The target is nitrogen regulatory protein P-II from Rhodospirillaceae: MANLYPEKLITIITTSMLEERLVRVFHERGTSGYTIVPARGAGSRGEQTGMDFDANILVKVVLPADRMDPVLGDLKRLIGQGHHLTIYVGDVAVIRPEKFTKPFGA

The starting nanobody, numbered sequentially along its chain: DVQLVESGGGLVQPGGSLRLSCAYSGSGFRVLALDWYRQAPGKERELVAGIGRFLGASADSTNYADSVKGRFTISRDSAKNTVYLQMNSLKPEDTAVYYCNAFVLRGNVIQAYWGQGTQVTVSS

Structure prediction before any mutation:
Amino acid sequence: MANLYPEKLITIITTSMLEERLVRVFHERGTSGYTIVPARGAGSRGEQTGMDFDANILVKVVLPADRMDPVLGDLKRLIGQGHHLTIYVGDVAVIRPEKFTKPFGA
Amino acid sequence: DVQLVESGGGLVQPGGSLRLSCAYSGSGFRVLALDWYRQAPGKERELVAGIGRFLGASADSTNYADSVKGRFTISRDSAKNTVYLQMNSLKPEDTAVYYCNAFVLRGNVIQAYWGQGTQVTVSS
Repeated sequence: MANLYPEKLITIITTSMLEERLVRVFHERGTSGYTIVPARGAGSRGEQTGMDFDANILVKVVLPADRMDPVLGDLKRLIGQGHHLTIYVGDVAVIRPEKFTKPFGA
Repeated sequence: DVQLVESGGGLVQPGGSLRLSCAYSGSGFRVLALDWYRQAPGKERELVAGIGRFLGASADSTNYADSVKGRFTISRDSAKNTVYLQMNSLKPEDTAVYYCNAFVLRGNVIQAYWGQGTQVTVSS
């Protein structure tokens, strides 16, 4: 049997000013890991439009399925406060040697 | 695009009740959450109540701001594409513009949409 395990992927494009808040979300919700890179792109409100000039970041976070909804809830709260986030969701398969530990569901 | 239309606001005496409605329309999306926010003059917009079923859940869950628990009830009629906020035991402090907010999935992209708002005034 392959040791690939299904997980969720959230991709977030937003202002670098939110970086510390996003990292706090990821730590508090027990995600599997995240990567943050500087980014440029086009789009607004999820549509193809102009590009933001300032300090955007692209964040990719991998998490178990049962952590997806708590994280989405926190992102929704940021949007409700007036922050602009573009959020993509997806499925991935990962190799996980610690399948029997519960670092994400506990 | 998703369109949200709030209704049901008005003037009511303290202790009274109102029922707000938010009808949502459009195609090509799955609704993940529907929230009511409110904003009083000079204050920041605040979450009042939410209802939703995110990607991993099999049933809707609800949440409420502490200031409205026990007095307000959020509900959804998916067949009518409408979310409701039943507001009982209204207080002057509930006076605000109430906004509906939808958190939707379109393809693999999550987007938020806002309604235009409906005024609720609680006064003698």

All structures and binding outcomes here are computational estimates, and none has been measured.

## Step 1: F54L

Swapping F54 to leucine in the binder's CDR2 gives higher predicted affinity, so this design becomes the parent for the next swap. F54 touches target D69, L72, G73 and K76, while L54 keeps only D69 and L72. A smaller aliphatic group may fit against this helix more comfortably than a rigid ring.

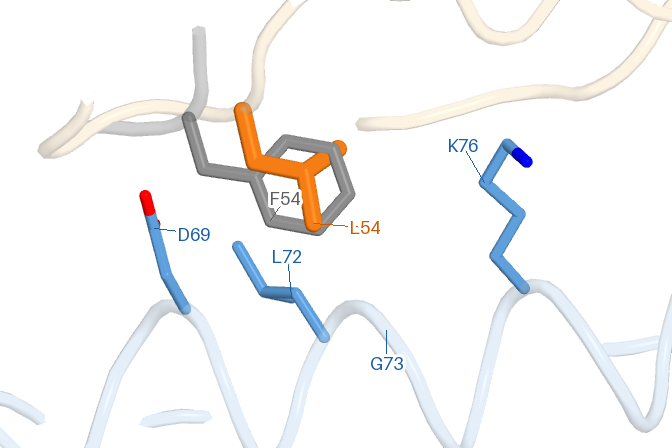
F54L, with the old side chain gray, the new one orange, and target D69, L72, G73 and K76 blue. In every panel, a dashed line is a polar contact in that particular model; only those that persist from model to model count as bonds in the text.

## Step 2: L105K

L105K in CDR3 is predicted to be tolerated, with no gain, and the parent stays. Leucine and lysine each only graze target V89, which probably explains why adding a charge matters so little.

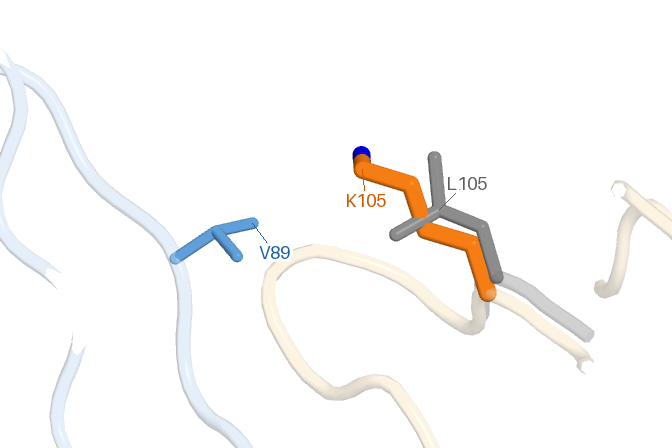
L105K beside target V89.

## Step 3: D35E

The CDR1 swap D35E ranks lower and is dropped. Glutamate keeps the salt bridge to target K76 and adds packing against it, so no lost contact explains the result. The extra methylene may make the charge pair harder to position.

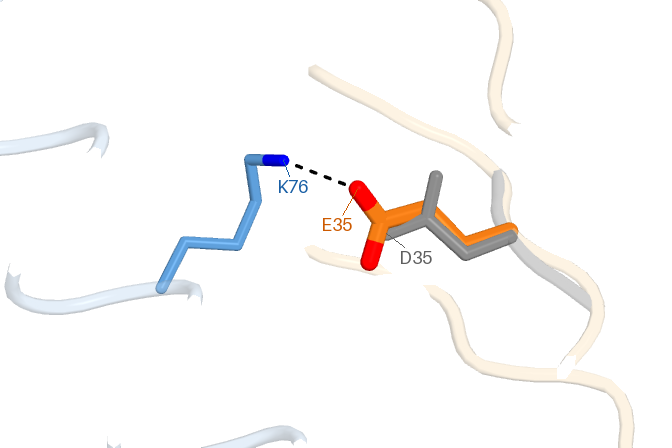
D35E with target K76.

## Step 4: L54I

Predicted affinity is far lower with L54I, so leucine stays. Both isomers contact target D69 and L72, leaving the drop unexplained by contacts. Isoleucine branches closer to the backbone, which this part of CDR2 may accommodate poorly.

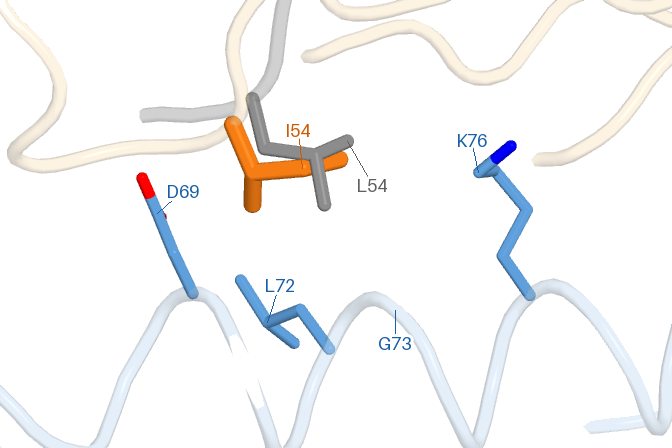
L54I near target D69, L72, G73 and K76.

## Step 5: G56Y

G56Y in CDR2 is predicted to be advantageous and is carried forward. Glycine offers only a backbone hydrogen bond to target D69. Tyrosine preserves it, lies against target K8, M68 and D69, and hydrogen-bonds to K8. The gain plausibly comes from covering surface that glycine cannot reach.

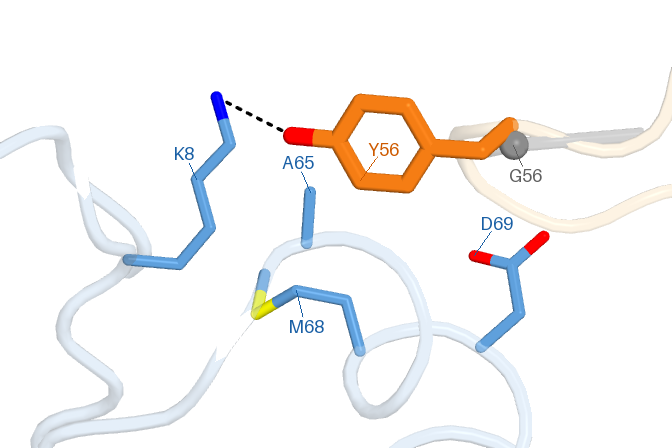
G56Y among target K8, A65, M68 and D69.

## Step 6: L54M

L54M ranks level with the parent and is not adopted. Methionine retains leucine's contacts with target D69 and L72 and extends to K76. A flexible hydrophobic chain seems acceptable here, though its extra reach brings no evident benefit.

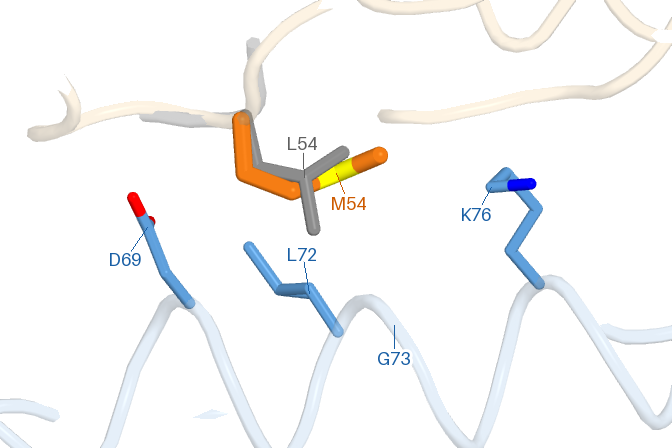
L54M alongside target D69, L72, G73 and K76.

## Step 7: I110R

In CDR3, I110R is predicted to be severely damaging and is discarded. I110 rests against target L72 and I87 and pairs its backbone with that of I87. The arginine variant cannot be placed reliably on the target, so its contacts are unknown. Burying a charge in this hydrophobic patch is the likely problem.

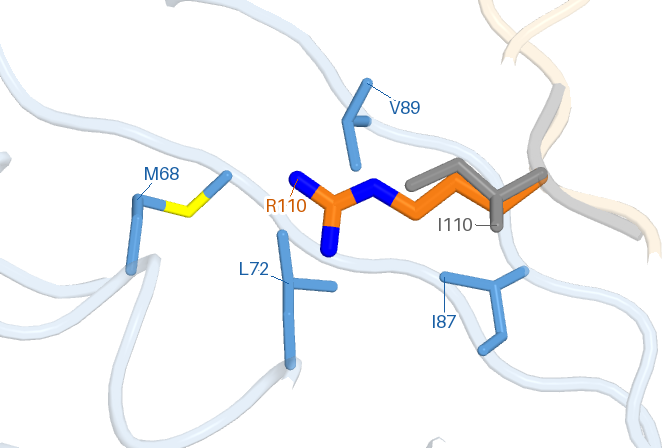
I110R overlaid on the parent's pose, with target M68, L72, I87 and V89.

## Step 8: L55K

L55K in CDR2 ranks far lower, and the parent stands. L55 contacts target L72 and V89, and its backbone hydrogen-bonds to D69. Lysine merely brushes D69 and V89, while binder Y56 loses its hydrogen bond to target K8 and its packing against D69. Binder I110 picks up V89, but the charge appears to unseat CDR2 from a nonpolar surface.

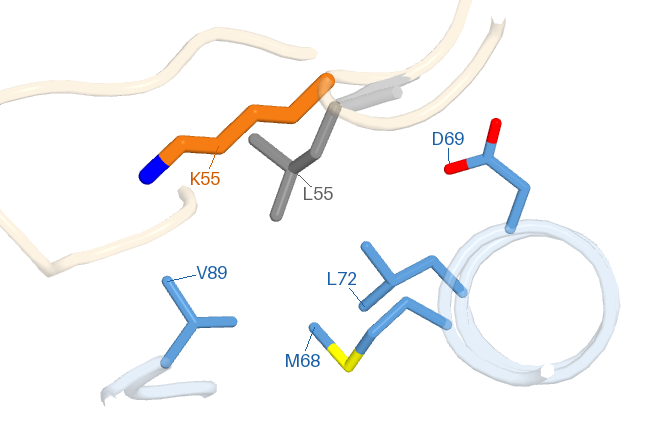
L55K with target M68, D69, L72 and V89.

## Step 9: Y56F

Predicted affinity is essentially unchanged by Y56F, so tyrosine remains. Phenylalanine gives up the hydrogen bond to target K8 but keeps the packing against K8, M68 and D69, along with the backbone bond to D69. This suggests the ring matters more than the hydroxyl.

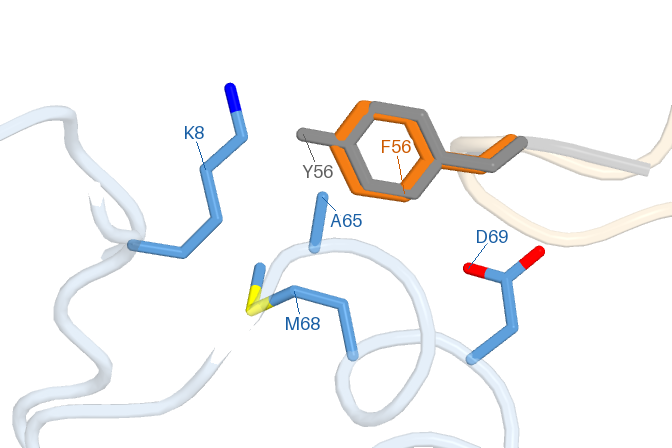
Y56F beside target K8, A65, M68 and D69.

## Step 10: D35P

D35P is far inferior by the score and is rejected. The parent's D35 forms a salt bridge with target K76, whereas the variant yields no trustworthy model of the complex. Proline removes the charge and may also distort the binder's strand, and this swap cannot separate those effects.

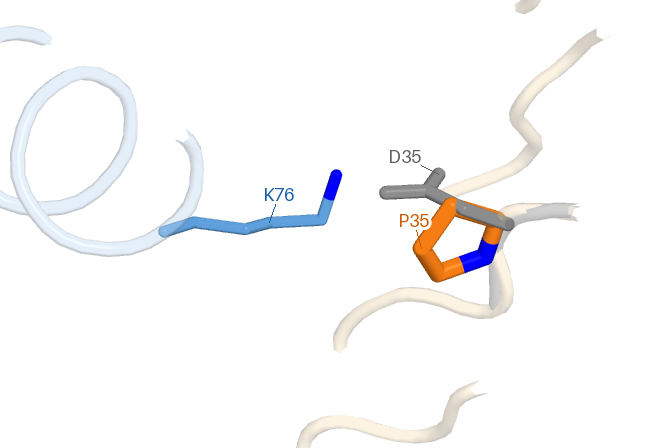
D35P superimposed on the parent's pose, with target K76.

## Step 11: I110L

I110L is predicted to be tolerated, without displacing the parent. Leucine maintains the contacts with target L72 and I87 and the backbone pairing with I87, and also touches V89. Set beside the arginine result, this suggests that hydrophobic character matters more here than exact branching.

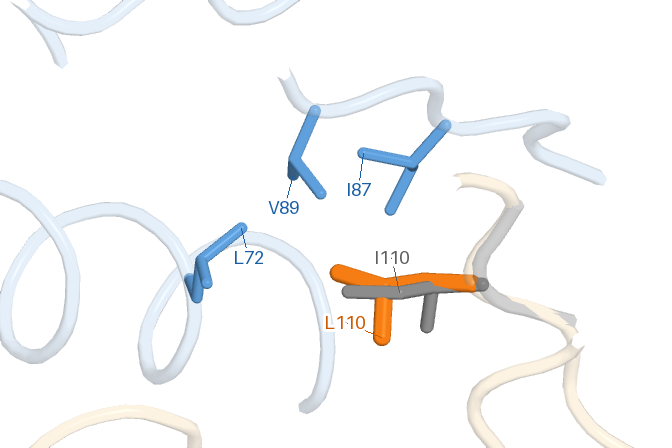
I110L near target L72, I87 and V89.

## Step 12: N108K

The CDR3 swap N108K ranks about the same and is not kept. Lysine loses asparagine's packing against target V89, but the hydrogen bond between their backbones persists. An interaction made through the main chain may leave some freedom in the side chain.

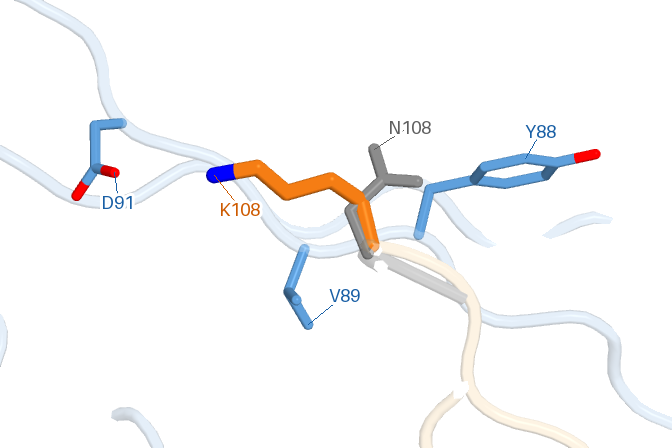
N108K alongside target Y88, V89 and D91.

## Step 13: Y56W

With Y56W, predicted affinity is lower, and the parent keeps tyrosine. Tryptophan still meets target K8, M68 and D69 and adds A65, but lacks the hydrogen bond to K8. Phenylalanine loses that bond without penalty, so the bulk or shape of the indole is the likelier cause.

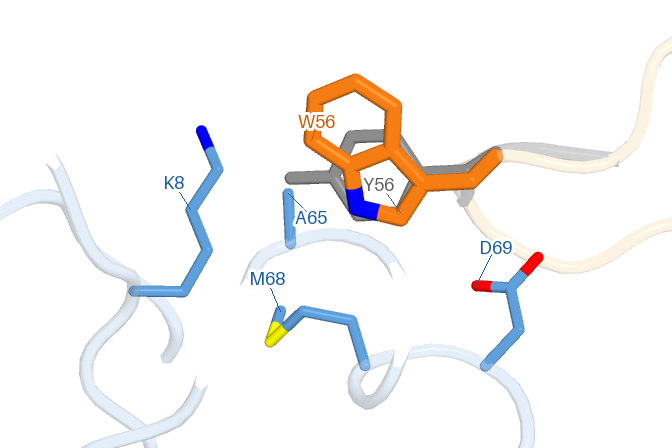
Y56W among target K8, A65, M68 and D69.

## Step 14: V109I

V109I in CDR3 is equivalent by the score, so valine stays. Both β-branched side chains lean against target Y88, and the added carbon finds no new partner.

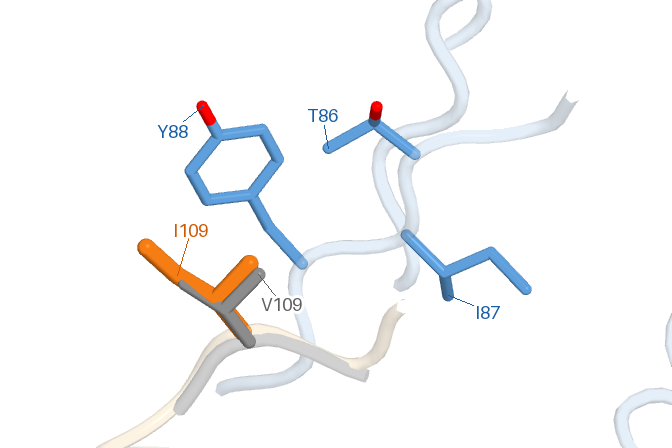
V109I with target T86, I87 and Y88.

## Step 15: A33Y

A33Y in CDR1 ranks higher and becomes the new parent. Alanine and tyrosine both touch target K76, and binder I110 loses its packing against target I87, so the contacts do not readily explain the gain. The ring may cover more of the lysine's long side chain than a methyl can.

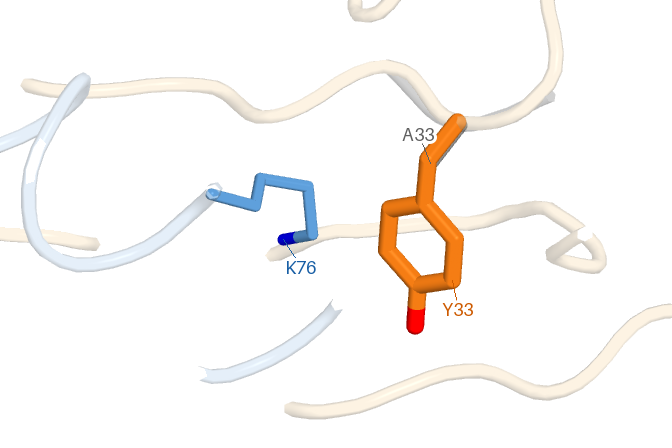
A33Y beside target K76.

## Step 16: L54M

On the parent that now carries Y33, L54M again leaves predicted affinity about the same, and leucine is retained. Methionine once more adds target K76 to the D69 and L72 contacts, so the new ring does not appear to change this position's preference.

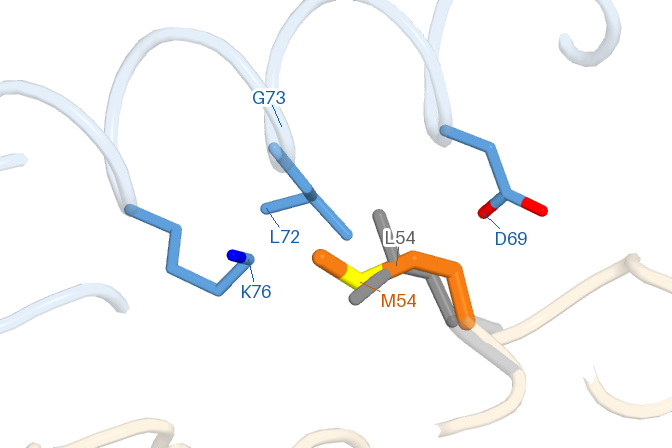
L54M near target D69, L72, G73 and K76.

## Step 17: S58T

S58T in CDR2 is predicted to be neutral and is left out. Neither serine nor threonine makes lasting contact with the target, consistent with an extra methyl having little effect.

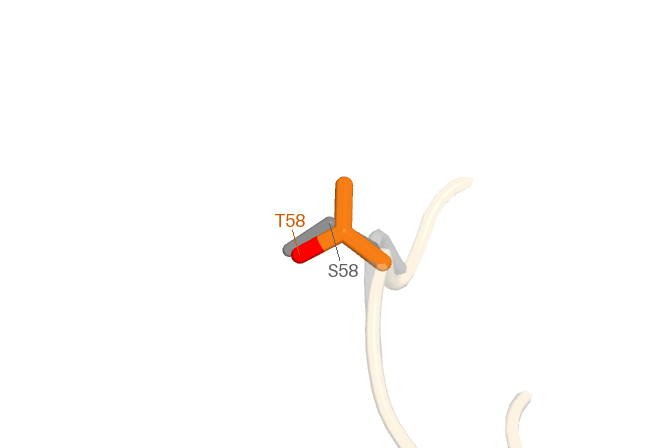
S58T, with no target residue close enough to draw.

## Step 18: A112Y

A112Y in CDR3 is inferior by the score, so alanine stays. Tyrosine keeps the contact with target I79, adds H84 and hydrogen-bonds to the L85 backbone. Elsewhere, binder I110 trades packing against target L72 for I87, while binder F103 and Q111 lose their packing against target I87 and T86, respectively. The ring seems to gain its contacts by shifting the rest of the loop.

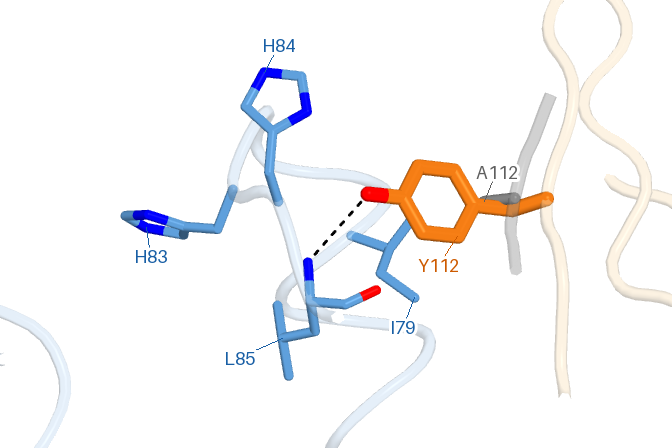
A112Y among target I79, H83, H84 and L85.

## Step 19: N108G

N108G is predicted to be damaging and is dropped. Backbone pairing with target V89 survives, but asparagine's side-chain hydrogen bond to that backbone disappears. Binder Q111 also loses its packing against target T86, while binder I110 gains V89. Since lysine is tolerated on an earlier parent, glycine's flexibility may matter more than the missing amide.

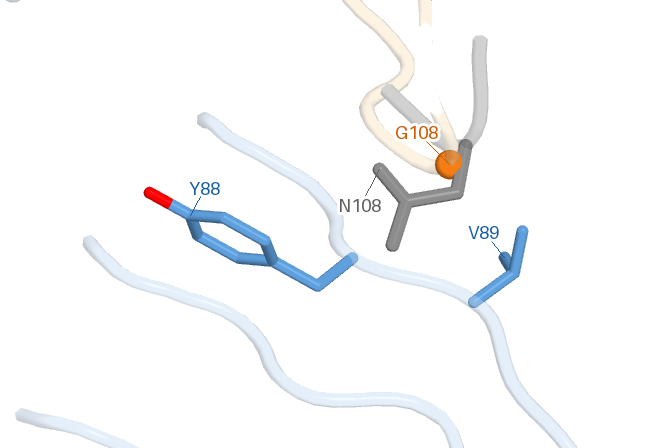
N108G with target Y88 and V89.

## The final design and what this target wants

The best design carries A33Y, F54L and G56Y. It ranks far higher than the start, and its interface is modelled with confidence.

Final sequence: DVQLVESGGGLVQPGGSLRLSCAYSGSGFRVLYLDWYRQAPGKERELVAGIGRLLYASADSTNYADSVKGRFTISRDSAKNTVYLQMNSLKPEDTAVYYCNAFVLRGNVIQAYWGQGTQVTVSS

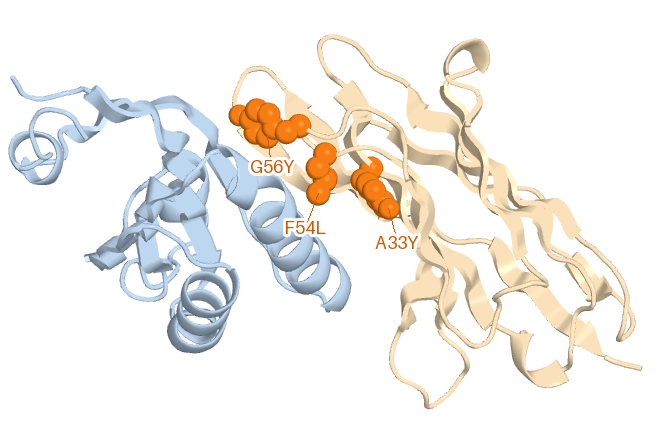
The final complex, with the target pale blue, the binder pale orange, and the side chains from A33Y, F54L and G56Y as orange spheres.

The predictions favor a binder that covers the hydrophobic surface around target L72, I87 and V89 with aliphatic side chains: leucine at binder position 55, and isoleucine or leucine at 110. Beside that patch, they favor leucine or methionine at binder 54 and a single aromatic ring at 56, lying against target K8, M68 and D69. Target K76 is best served by a salt bridge from binder D35, with tyrosine alongside at 33.

Backbone hydrogen bonds also carry the modelled interface. Binder residues 55 to 57 engage target D69, and binder 108 and 110 pair with the target strand at V89 and I87. The swaps tried at binder 58, 105 and 109 make little difference.

In the binder, the predictions argue most strongly against positive charge at 55 or 110, proline at 35 and isoleucine at 54. They also disfavor glutamate at 35, tryptophan at 56, glycine at 108 and tyrosine at 112. Several of those swaps add contacts yet rank lower, so a side chain's fit and its effect on its neighbors appear to matter more than how much of the target it touches.